An arginine just short of the C terminus marks this site on 7,8-dihydroneopterin aldolase from Bacteroidota. It sits where the last strand gives way to a short tail, beside a helix.

Target sequence: MVIELNNLRFYSFHGCLEEESVIGGHYTVDVKIFTDLDKQKIKDELSETVDYCDIFEAVKKEMAIRSKLIEHAAQRIAGSLLSINEKITDVEVCVTKISPPMNGDVGSVSVRLRASRSV

Starting antibody Fv: VH: EVQLVQSGAEVKKPGESLKISCRGSGYIPPFIEYGWVRQMPGKGLEWMGIIDLNTGRTRYSPSFQGQVTISADKSINTAYLQWSSLKASDTAMYYCARSGFYIEGEPHLDEYWGQGTLVTVSS VL: DIQMTQSPSSLSASVGDRVTITCRASQSIGNHLNWYQQKPGKTPKLLIYAASKLQSGVPSRFSGSGSGTDFTLTISSLQPEDFATYYCQQVDRRGTRSFGQGTKVEIK

Computed backbone of the complex, before any changes:
Amino acid sequence: MVIELNNLRFYSFHGCLEEESVIGGHYTVDVKIFTDLDKQKIKDELSETVDYCDIFEAVKKEMAIRSKLIEHAAQRIAGSLLSINEKITDVEVCVTKISPPMNGDVGSVSVRLRASRSV
Amino acid sequence: EVQLVQSGAEVKKPGESLKISCRGSGYIPPFIEYGWVRQMPGKGLEWMGIIDLNTGRTRYSPSFQGQVTISADKSINTAYLQWSSLKASDTAMYYCARSGFYIEGEPHLDEYWGQGTLVTVSS
Amino acid sequence: DIQMTQSPSSLSASVGDRVTITCRASQSIGNHLNWYQQKPGKTPKLLIYAASKLQSGVPSRFSGSGSGTDFTLTISSLQPEDFATYYCQQVDRRGTRSFGQGTKVEIK
């Protein structure tokens, strides 16, 4: 089973520039949560699934911590997501920085990674 | 800064039990895998197994399956290596090493190592 | 499990020599190969990761190459402080590790 949280919006302070640490910027996060729940019939019980409120809170917590590289922020989010529930086998995380400070008119920059637990 | 601090040297007799520890400190990602590596006197490095600190799930090298127990206490960021009955052949240096979770297309490596725990088993 | 075979098991070389150590995997491991240096009585130190990437703080005389099953660690100009044993390590997708048996480098 795959659980998706799409277009999570944050105001955060990531980036290598000193101005970014003071002014901040707009970000979105997309996550896919891969579970082994599709191996069994699921009952209508919260304990039978991964609570998407826990997923959102994990992403929110990590986006509140500044990283110089959005790659590093994405890695922290992936690690946090793998930690919230043992039913999670894999995660895909995409962090998007809106209107990045570049020499050019760039709408956004995204980092995407897929991570898994070894055992 | 990440540091791995292992428990002190041990001198034991055959048949005794032993549990050694490896505690991480510094900035630590929420998800951590700890591995154990044996080095017998004058010999090479031998991978023993890993533990997912969050779930407690383990994977052992075939050579060490059933010979040792790897466990963890996530509340204190600590992994353990344990023997129920030591043998003289268990005399070795034991290292812990930390890696992150697997990221597709990225390197996977043991970047941080503990200082080692010398275990001596003699009559 | 994947077996790693290092060659040679030991060697002697003079300061300034080019030293080459090889490592062969029993099956393809892509670039998931790391090299470690261990000096007597010391904790292993990462030199090279992902077959060819130099770890921060490691001298540029160290380099790694190869992919698939055949890998090489090269020391372009051997220095006195390079007396050590060198290990290759593979890490698979399941987190299983295997070390080569080691190559002892002696300075003459």

HC and LC denote the antibody's heavy and light chains, each numbered sequentially. All structures here were computed, and every verdict on binding came from prediction rather than measurement.

At the start, that arginine, target R117, formed a salt bridge with HC D52 and lay against HC F31. HC F101 rested between the target's helix and last strand, while HC Y102 and E104 paired with the strand through backbone hydrogen bonds.

The first design, HC T55R/E104R, was predicted to bind more weakly than the start, which remained the template, or best design so far. HC T55 in CDR-H2 had touched target E86, and HC E104 in CDR-H3 had lain along target R114. Neither new arginine could be placed reliably. Repulsion from target R114 may have contributed, but the edits were not tested separately.

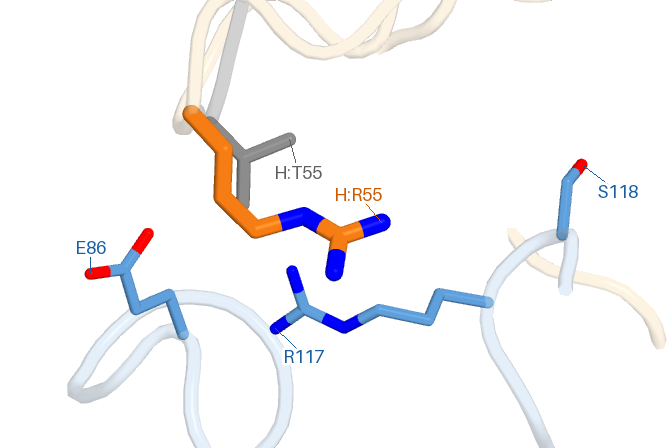
HC T55R near target E86, R117 and S118, with the old side chain gray, the new one orange and target residues blue. Only one of the repeated predictions is pictured each time, with dashes for its possible hydrogen bonds; the text counts only contacts that most of the models share.

With LC V91A/T96Y, predicted affinity increased, and both edits entered the template. Neither CDR-L3 position had held a steady contact, but now LC A91 met target V119 and LC Y96 grazed target E86. The pose also shifted: HC P30 moved from target S80 to Q75 and R76, HC D52 gained a hydrogen bond to target S83, and HC E33 lost its bonds to target S118. The benefit may have come from this reseating, and neither edit can claim it alone.

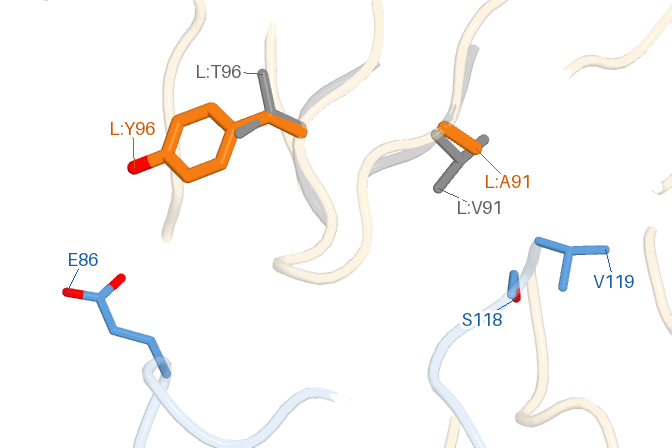
LC V91A/T96Y near target E86, S118 and V119, with the old binder laid onto the new pose.

LC N34G, in CDR-L1, was predicted to be severely damaging. The asparagine had only brushed target V119, yet the glycine variant yielded no trustworthy pose. So faint a contact hardly explains the loss; perhaps the side chain supported the surrounding loops.

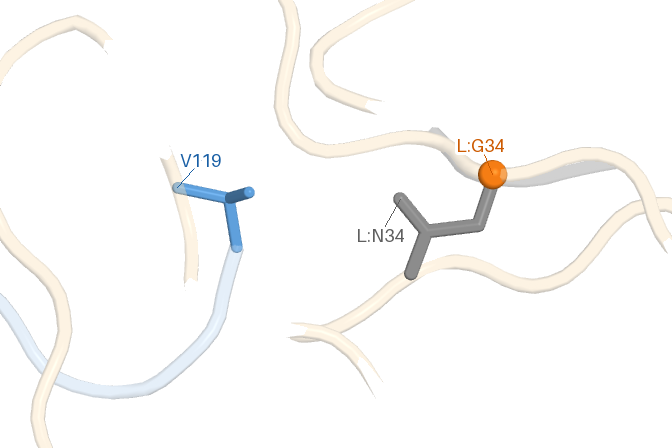
LC N34G beside target V119, with the variant laid onto the earlier pose.

LC N34D was also expected to hurt badly. Aspartate kept the light touch on target V119, but HC L109 lost contact with that valine, as did HC P30 with target Q75. Since both removing the side chain and charging it fared poorly, the neutral amide probably had a structural role.

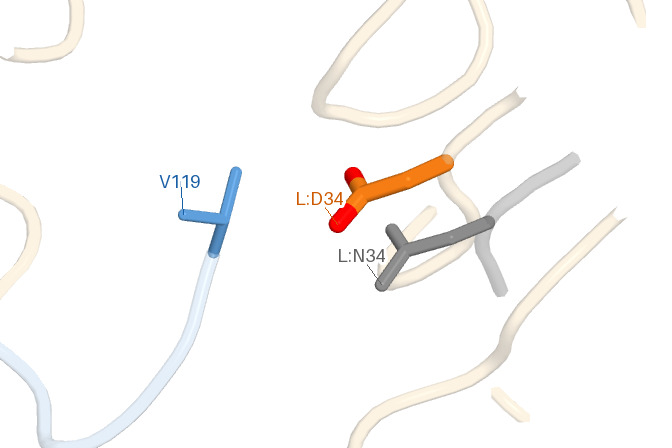
LC N34D beside target V119.

Predicted affinity decreased sharply with LC R97Y. This CDR-L3 arginine had merely skimmed target S118 and V119, and the tyrosine could not be positioned with confidence. The contacts left the size of the penalty unexplained.

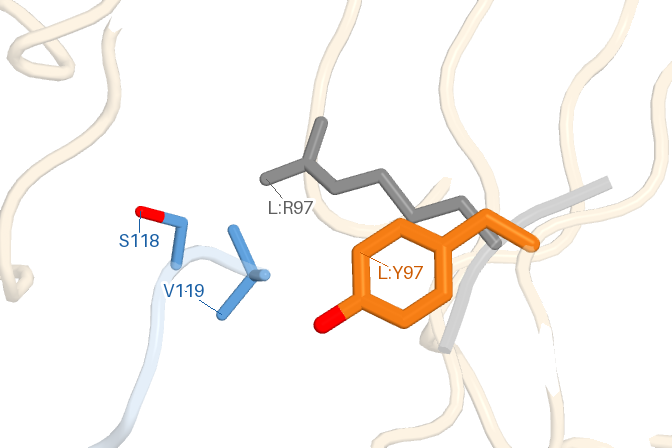
LC R97Y near target S118 and V119, with the variant laid onto the earlier pose.

The HC F101M design was predicted to bind more tightly and became the template. In the preceding template, this CDR-H3 phenylalanine had contacted target Q75, G79 and L82. Methionine kept those partners and also reached target A78 and A115. A flexible, nonpolar chain likely settled against the small alanines between helix and strand more easily than a rigid ring.

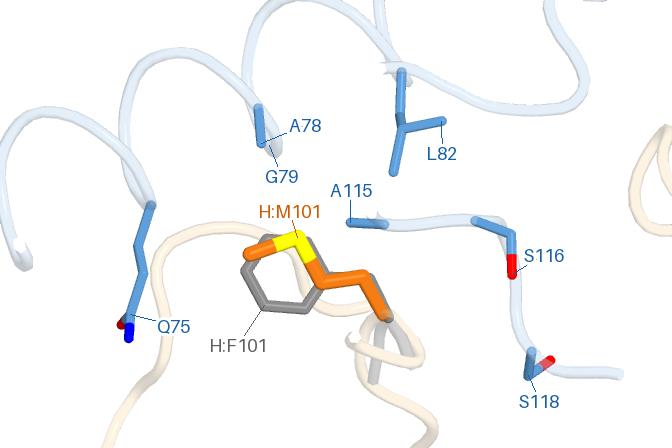
HC F101M among target Q75, A78, G79, L82 and A115.

Nearby, HC I103L was predicted to be neutral. Leucine retained isoleucine's contact with target Q75 and added target A115, without an evident benefit. Either branched hydrophobic residue seemed adequate, and the template kept isoleucine.

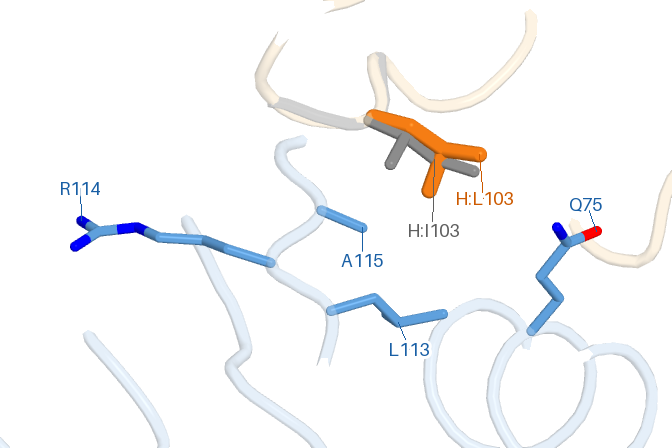
HC I103L near target Q75, L113, R114 and A115.

HC R57K/LC R93F was predicted to be strongly deleterious. In CDR-H2, arginine's hydrogen bond to the backbone of target S83 gave way to a glancing lysine contact with target I84. In CDR-L3, arginine had leaned on target T89 and formed a salt bridge with target D90; phenylalanine lay against target D36, E86, K87 and T89. Either lost polar bond could have mattered, as could placing an oily ring among charged residues.

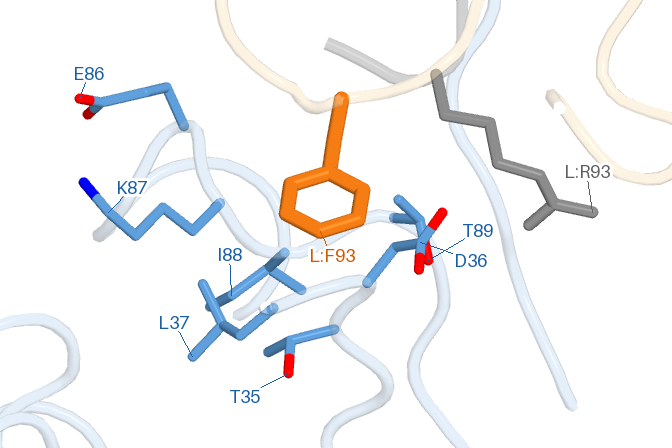
LC R93F near target D36, E86, K87 and T89.

The next design, HC M101Y/LC Y49L, was predicted to bind far more weakly. The new tyrosine hydrogen-bonded to the backbone of target Q75 and still met target G79, L82 and A115, but lost methionine's contact with target A78. LC position 49, in the framework, touched target V119 with either side chain. The result fitted a preference for methionine over rings at HC 101, though the LC edit could equally have been responsible.

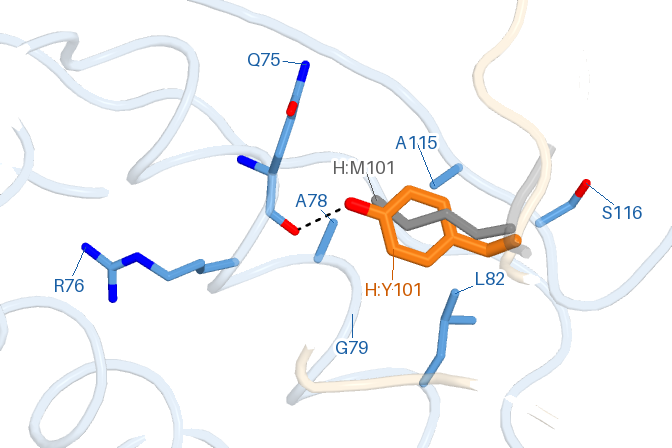
HC M101Y among target Q75, A78, G79, L82 and A115.

LC R94Y was predicted to be tolerated, with no gain, and was not kept. The CDR-L3 arginine's salt bridge to target D36 disappeared, and tyrosine found no lasting partner. That bridge apparently contributed little, as often happens when water competes for surface charges.

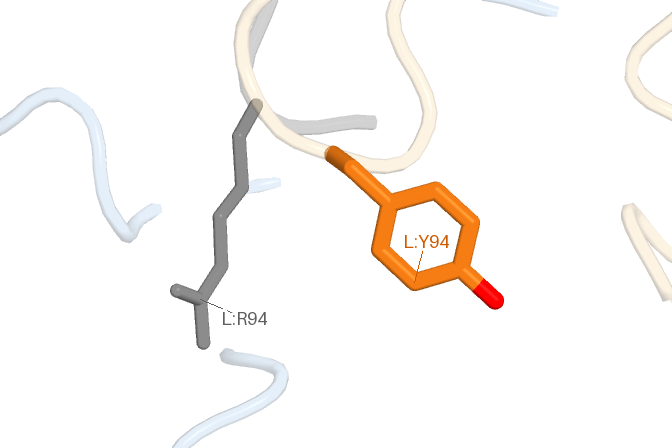
LC R94Y, with the old binder laid onto the new pose and no target residue close enough to draw.

One position earlier, LC R93W was expected to hurt. Tryptophan stayed against target T89, gained packing and a hydrogen bond with target D36, and made a backbone hydrogen bond to target R117, but the salt bridge to target D90 was gone. Both designs with an aromatic residue here fell behind, suggesting that arginine better suited this polar patch.

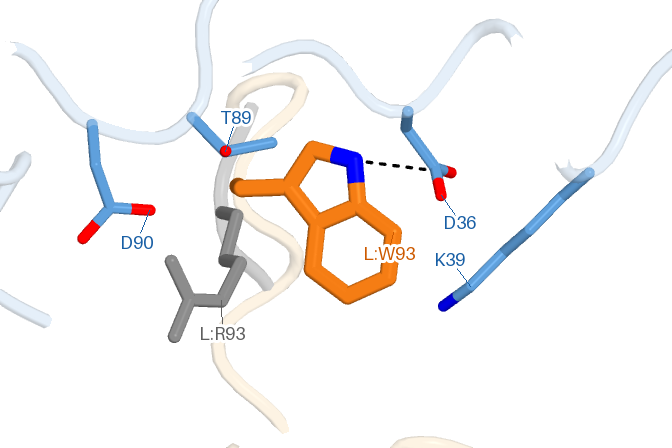
LC R93W near target D36, K39, T89 and D90.

HC R59M left predicted affinity about the same, so the template stood. This CDR-H2 arginine had paired with target E86 while sitting near the like charge of target R117; methionine instead rested on target V119. As the pose shifted, HC P30 gained contacts with target S80 and S83, while HC D52 and R57 lost their hydrogen bonds to that S83. HC E33 traded a salt bridge with target R117 for a bond to the backbone of target S118. Gains and losses may simply have cancelled.

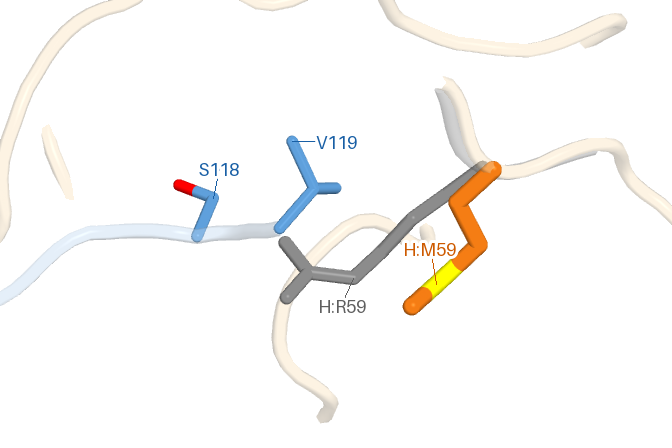
HC R59M near target S118 and V119, with the old binder laid onto the new pose.

HC D52E, also in CDR-H2, was predicted to be beneficial and joined the template. The aspartate had hydrogen-bonded to target S83 but by this stage lacked its original salt bridge to target R117. Glutamate made both interactions and also nestled against the serine. Its extra methylene plausibly gave it the reach to serve both partners.

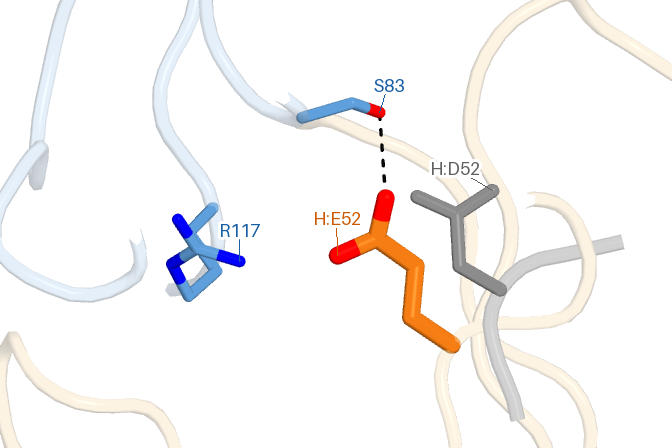
HC D52E with target S83 and R117.

For HC F31L/E52K, predicted affinity decreased steeply. HC F31 in CDR-H1 had covered target G79, L82 and R117, and HC E52 had linked target S83 and R117. Neither replacement had a dependable modelled position. Lysine facing arginine was a likely source of repulsion, although losing the ring may also have been costly.

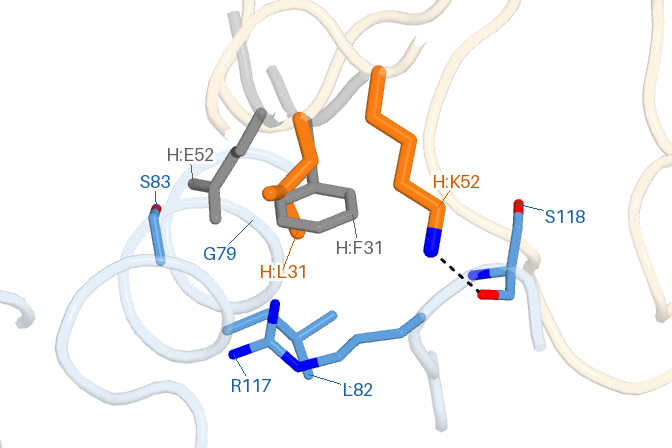
HC F31L/E52K near target G79, L82, S83, R117 and S118.

The best design overall carried HC D52E/F101M and LC V91A/T96Y. It was predicted to bind far more tightly than the start, with moderate confidence in the modelled interface.

Final sequence: VH: EVQLVQSGAEVKKPGESLKISCRGSGYIPPFIEYGWVRQMPGKGLEWMGIIELNTGRTRYSPSFQGQVTISADKSINTAYLQWSSLKASDTAMYYCARSGMYIEGEPHLDEYWGQGTLVTVSS VL: DIQMTQSPSSLSASVGDRVTITCRASQSIGNHLNWYQQKPGKTPKLLIYAASKLQSGVPSRFSGSGSGTDFTLTISSLQPEDFATYYCQQADRRGYRSFGQGTKVEIK

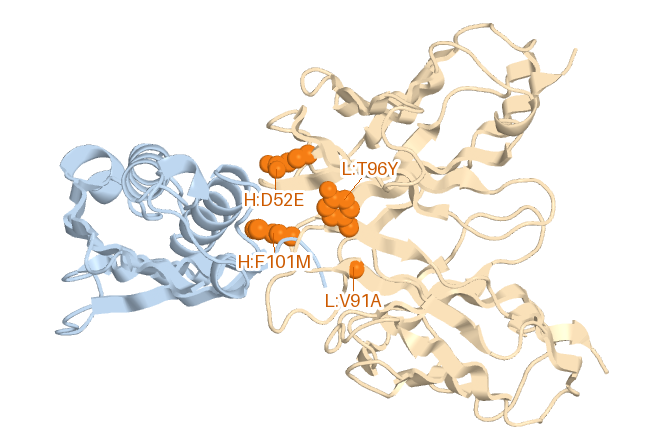
The whole final complex, with the target pale blue, the binder pale orange and side chains that differ from the start as orange spheres.

For this target, the predictions favored a flexible hydrophobic residue at HC 101, between helix and strand, and a long acidic one at HC 52, reaching target S83 and R117. HC F31 and E33 added a ring and another negative charge around that arginine, while HC Y102 and E104 held the strand by its backbone. In the light chain, the favored pattern was a small residue at 91 together with tyrosine at 96, keeping asparagine at 34 and arginine at 93 and 97. HC 59, HC 103 and LC 94 each allowed the one substitution tried. The predictions argued against glycine or aspartate at LC 34, aromatics at LC 93 or 97 and, on the less certain evidence of paired edits, new positive charges facing target R114 or R117.